# Reading a minibinder's interface with Hypoxic response protein 1

The target is Hypoxic response protein 1: MKVRDIMTSHVSASNANASIDEIARKMKELNVGSIPICDNQNHVIGIVTDRDIVVRGIVDGFRVSDNIEKVMSKELIFVSPDTHTHEAARIMAQNQIRRLPVVENGKLVGLVAIGDLAVRNIYVDDAGKALSDISLPSRPMM

The starting design is a 64-residue minibinder: GKTKRERLREELQRRAVEFLEADPSEIEEIPVPARLRNIEDLLSGFQILAAIRGLEIVFDPSLQ

The site is largely helical, spanning target residues Ile20 to Lys28 and Asp50 to Val59, plus the loop through Val64. From the binder's helix 1, Gln13 rests on target Val55, and Leu20 on target Asp50, Arg51 and Val54. From its helix 3, Ile48 and Ile52 cover mostly nonpolar surface, while Ser44 hydrogen-bonds to the backbone of target Gly57 and Phe62.

All structures and binding outcomes here are computed predictions, not measurements.

## Helix 3 and the loop beyond it

Q47E is a predicted gain for binding over the starting design. Binder residue 47, on helix 3, only grazes target Val64 as either glutamine or glutamate. The mutation adds a negative charge with little change in shape, but the contacts do not explain the benefit. This variant becomes the current lead.

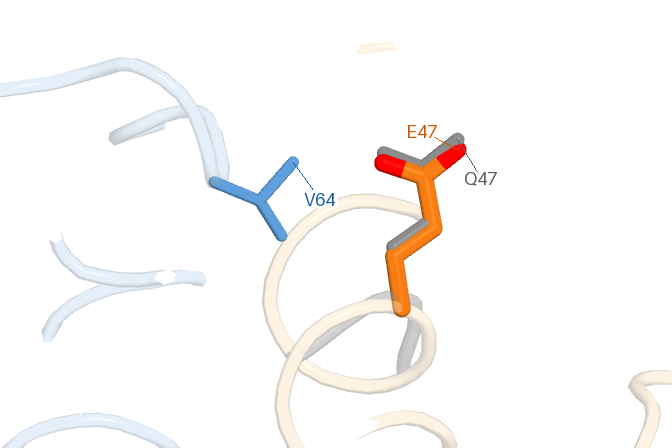
Q47E beside target Val64, with the old side chain in gray, the new one in orange and target residues in blue. Only one of the repeated predictions is pictured each time, with dashes for its possible hydrogen bonds; the discussion ignores those that don't recur across predictions.

With G54S, the binder is predicted to fall far short of the current lead. Its loop residue Gly54 brushes target Lys28, and with serine there, no reliable bound arrangement emerges. The loop may need a backbone shape that glycine adopts easily, or lack room for a side chain. Gly54 stays.

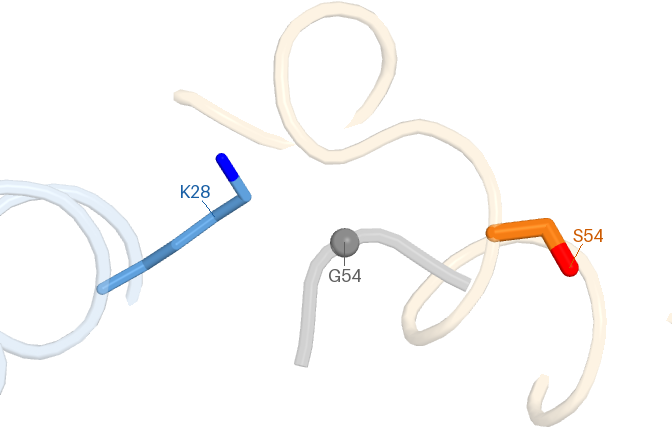
G54S near target Lys28, with the variant laid onto the earlier design's pose.

Introduced together, A16G and G54L are a major setback for modelled binding. The binder's Ala16 lightly touches target Val54 and Ile58 beforehand, but the variant cannot be placed with confidence. Glycine could loosen helix 1 and leucine could strain the loop, though their effects cannot be separated here. Neither is kept.

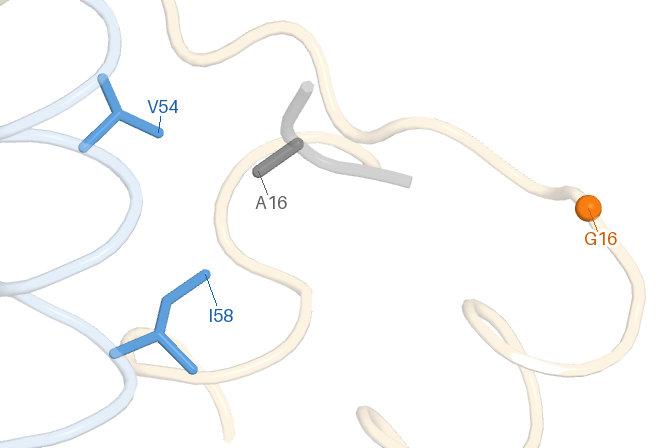
A16G near target Val54 and Ile58, with the variant superimposed on the earlier pose.

## Helix 1 against target Asp50 to Val59

The interaction made by the Q13V variant gains predicted strength over the current lead. Binder Gln13 lies against target Val55, whereas valine contacts both Val55 and Ile58, so a compact nonpolar group seems to suit this greasy patch better than an amide. Elsewhere, binder Glu21 picks up a salt bridge to target Arg51, and binder Phe46 settles against target Ile58. Q13V is carried forward.

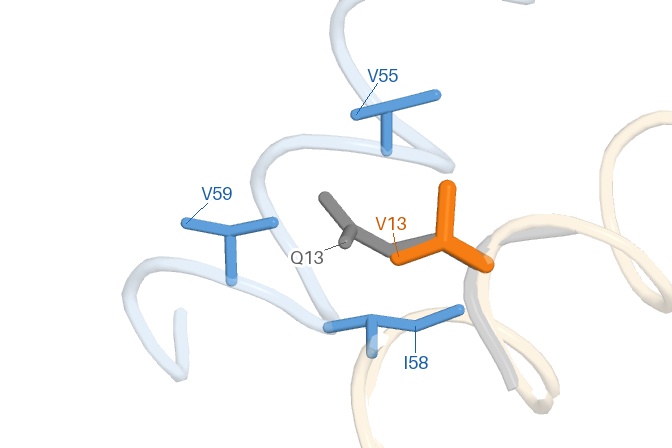
Q13V with target Val55, Ile58 and Val59.

R9M with L20Y is a large predicted loss, and the pair is dropped. In the current lead, Arg9 hydrogen-bonds to the backbone of target Ile58, and Leu20 leans on target Asp50 and Arg51. The variant has no dependable placement. Methionine's side chain cannot donate that hydrogen bond, and tyrosine may be too bulky, so either could be responsible.

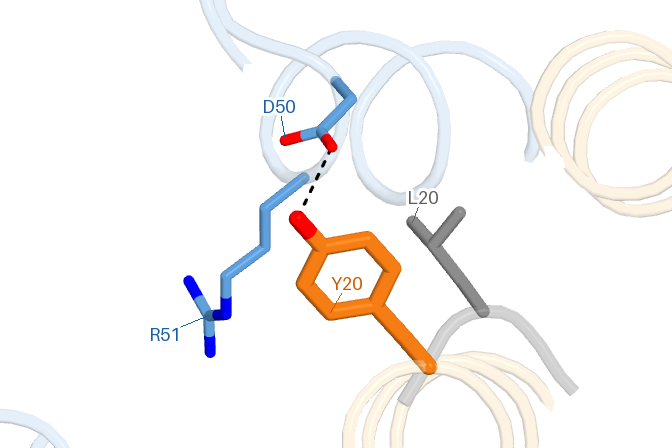
L20Y beside target Asp50 and Arg51.

## The contact faces of helices 1 and 3

Carrying A51I, the binder is expected to underperform the current lead by a wide margin. Its Ala51, on helix 3, skims target Asp21, Ala24 and Lys28, while the isoleucine version finds no convincing fit. A branched side chain may lack room with the helix seated as it is. The lead is unchanged.

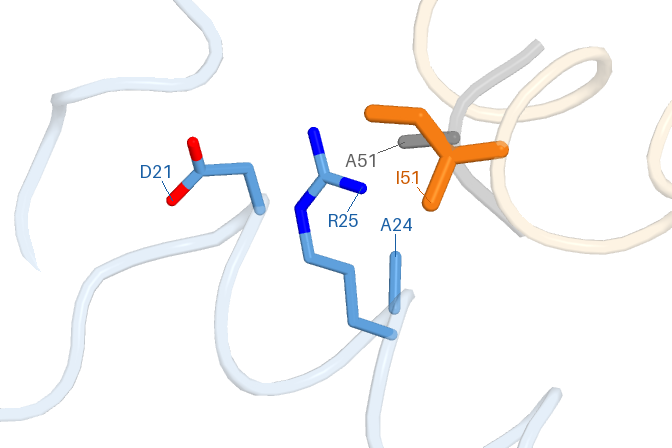
A51I with target Asp21, Ala24 and Arg25.

Introduced into this binder, E47Q is a neutral change for predicted binding. Binder Glu47 makes glancing contact with target Arg63 and Val64, and glutamine with Val64 alone. Reversing the first step thus has no clear cost in this background, which cautions against treating the charge as essential. Glu47 is retained.

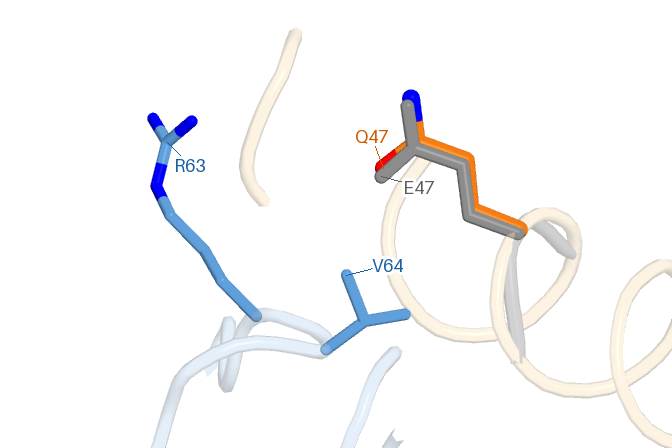
E47Q near target Arg63 and Val64.

The V13M variant's modelled interaction loses strength against the current lead. Binder Met13 keeps valine's contacts with target Val55 and Ile58 and also reaches Val59, so lost contact is not the explanation. Perhaps the long, flexible chain costs more to hold still than it returns in packing. Val13 stays.

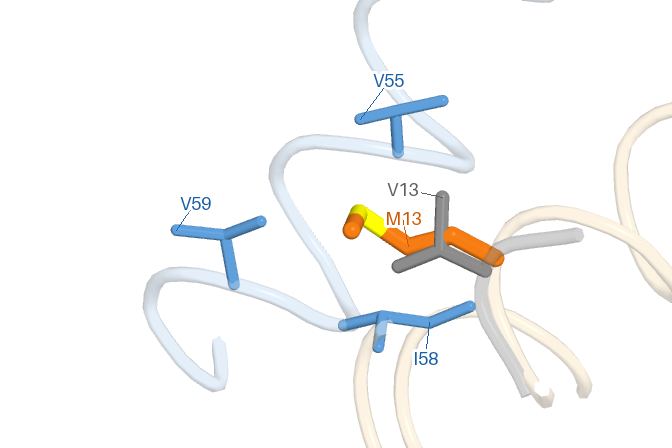
V13M with target Val55, Ile58 and Val59.

I48A together with A51I is a large predicted gain for binding. Binder Ile48 sits against target Ile20, Ile53 and Val54, whereas Ala48 meets target Phe62. One helical turn along, Ile51 replaces alanine's faint contacts with packing against target Ala24, Arg25 and Val64. Binder Leu12 also gains contact with target Ile58, and binder Ser44 with target Phe62, although the salt bridge from binder Glu40 to target Arg63 disappears.

Recall that A51I alone fares very poorly in this same background. A plausible reading is that shrinking residue 48 lets helix 3 settle in a way that accommodates the larger residue 51. I48A is not tested alone, so the credit belongs to the pair, and both enter the current lead.

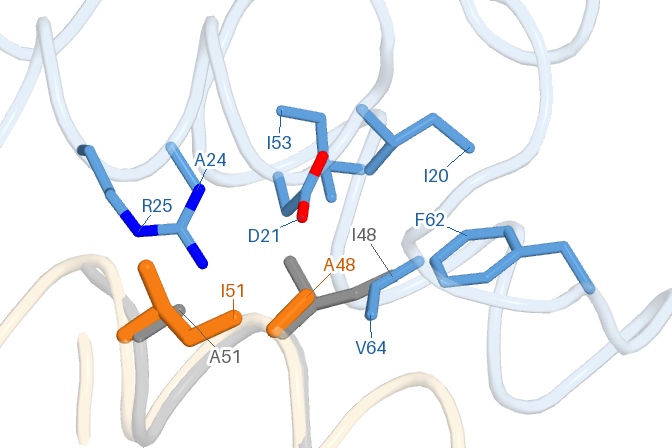
I48A and A51I among target Ile20, Asp21, Ala24, Arg25, Ile53, Phe62 and Val64.

## The margins of the interface

With D41Y, the binder falls well below the current lead in predicted binding. Its Asp41, on helix 3, lightly touches target Gly57, Ile58 and Gly61, but tyrosine finds no lasting partner and the binder shifts. Its Leu20 and Leu49 lose their packing against target Val54, and its Ser44 loses the hydrogen bond to target Gly57. The ring may be too large for this margin, and the mutation is discarded.

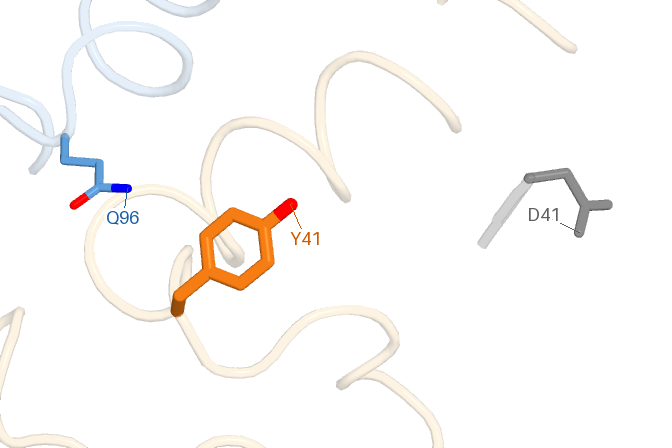
D41Y and target Gln96, with the old binder laid onto the new pose.

Tried again in the updated lead, E47Q is still a neutral change for computed binding. Either side chain only brushes target Val64, consistent with a peripheral position that accepts an acid or an amide. The binder keeps Glu47.

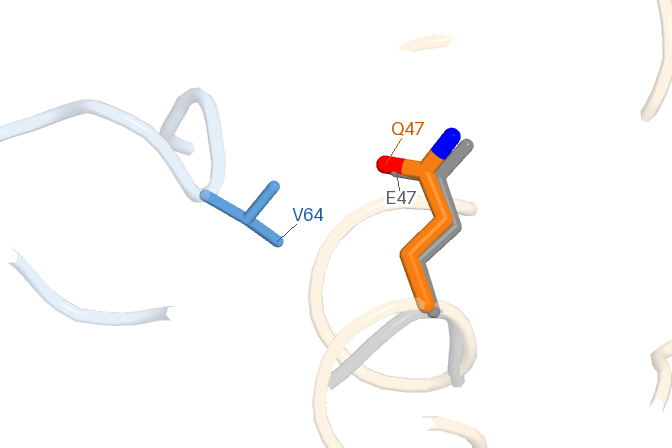
E47Q beside target Val64.

The interaction made by the F19I variant keeps roughly the predicted strength of the current lead. Binder residue 19, on helix 1, has no persistent target contact before or after, which probably explains the tolerance. Neighbouring Leu20 loses its contact with target Val54 at no evident cost. The mutation is not adopted.

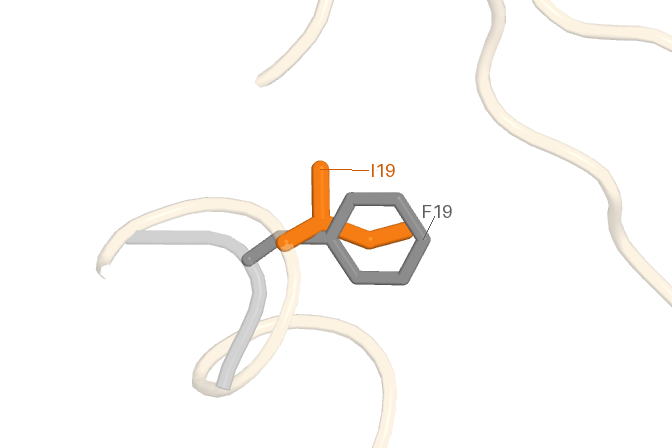
F19I, with no target residue close enough to draw.

## Helix 3, its adjoining loop and helix 1

I51N is a predicted loss for binding. Binder Asn51 still lies against target Arg25 and adds a hydrogen bond to target Asp21, but it gives up isoleucine's packing with target Ala24 and Val64. Binder Ala48 also parts from target Phe62. A polar group must shed water to bond at an interface, and this bond apparently does not repay the lost nonpolar contact. Ile51 stays.

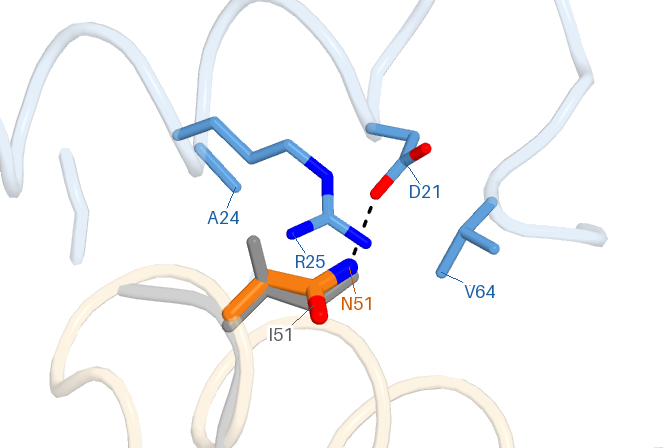
I51N with target Asp21, Ala24, Arg25 and Val64.

With E56R, the binder is expected to perform like the current lead. Its loop residue 56 makes no sustained contact with the target as either glutamate or arginine, so the charge there seems to matter little. Binder Arg9 adds a hydrogen bond to the backbone of target Val59 without clear benefit, and the lead stands.

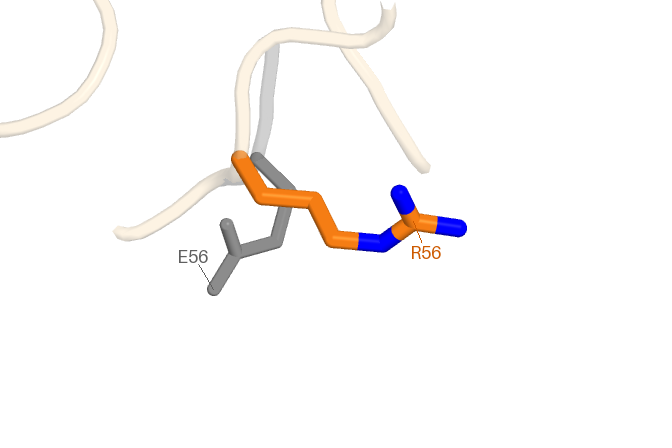
E56R, with no target residue near enough to show.

Introduced together, L20Y and G54S are a severe setback for predicted binding. Binder Leu20 starts against target Asp50, Arg51 and Val54, and binder Gly54 near target Lys28, but the variant yields no trustworthy complex. G54S alone is damaging in an earlier step and could account for this, so the tyrosine's own effect remains uncertain. Both are left behind.

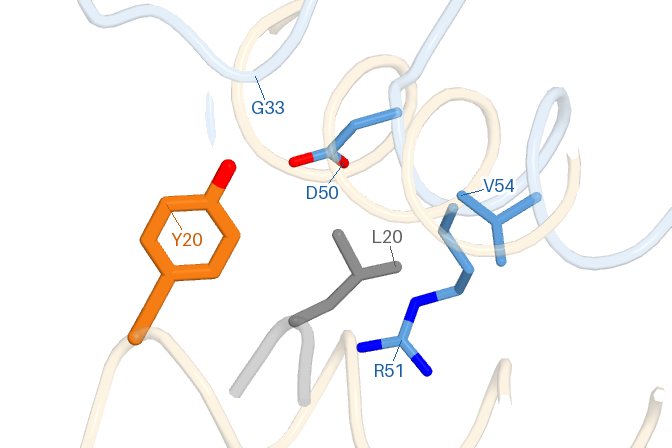
L20Y near target Gly33, Asp50, Arg51 and Val54, with the variant laid onto the earlier pose.

The modelled interaction of the variant carrying A48F and L49W loses a great deal of strength against the current lead. Binder Ala48 fits against target Phe62 and binder Leu49 against target Val54, but with aromatic rings at both positions the binder's placement becomes uncertain. Overfilling this face of helix 3 is a likely cause, though neither mutation can be singled out. Neither is kept.

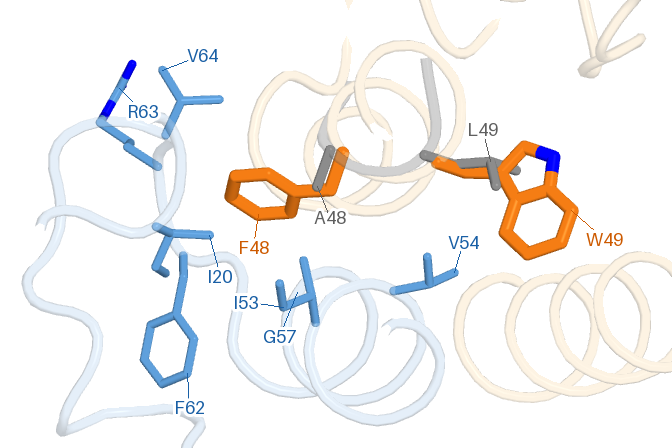
A48F and L49W among target Ile20, Ile53, Val54, Gly57, Phe62, Arg63 and Val64.

## The whole interface

The best design of the series carries Q13V, Q47E, I48A and A51I, and is predicted to bind far better than the start, with a confidently modelled interface.

Its sequence is: GKTKRERLREELVRRAVEFLEADPSEIEEIPVPARLRNIEDLLSGFEALAIIRGLEIVFDPSLQ

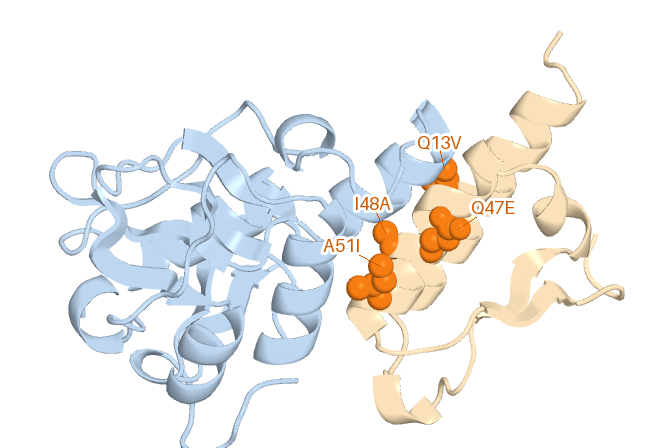
The final complex, with the target in pale blue, the binder in pale orange and side chains that differ from the start as orange spheres.

The predictions favor a closely fitted, mostly nonpolar face built from helices 1 and 3. Binder Leu12, Val13 and Phe46 gather around target Ile58, binder Leu20 and Leu49 cover target Val54, and binder Ile51 and Ile52 meet the helix bearing target Ala24. Binder Arg9 and Ser44 supply hydrogen bonds to the target's backbone.

At binder position 13, compact valine is favored over glutamine or methionine. Positions 48 and 51 are best chosen together, with a small residue at 48 beside a branched hydrophobic one at 51. Glycine is preferred at 54, while 19, 47 and 56 tolerate the alternatives tried. The predictions argue against tyrosine at 41, paired aromatics at 48 and 49, isoleucine at both 48 and 51, and trading the nonpolar packing at 51 for a hydrogen bond.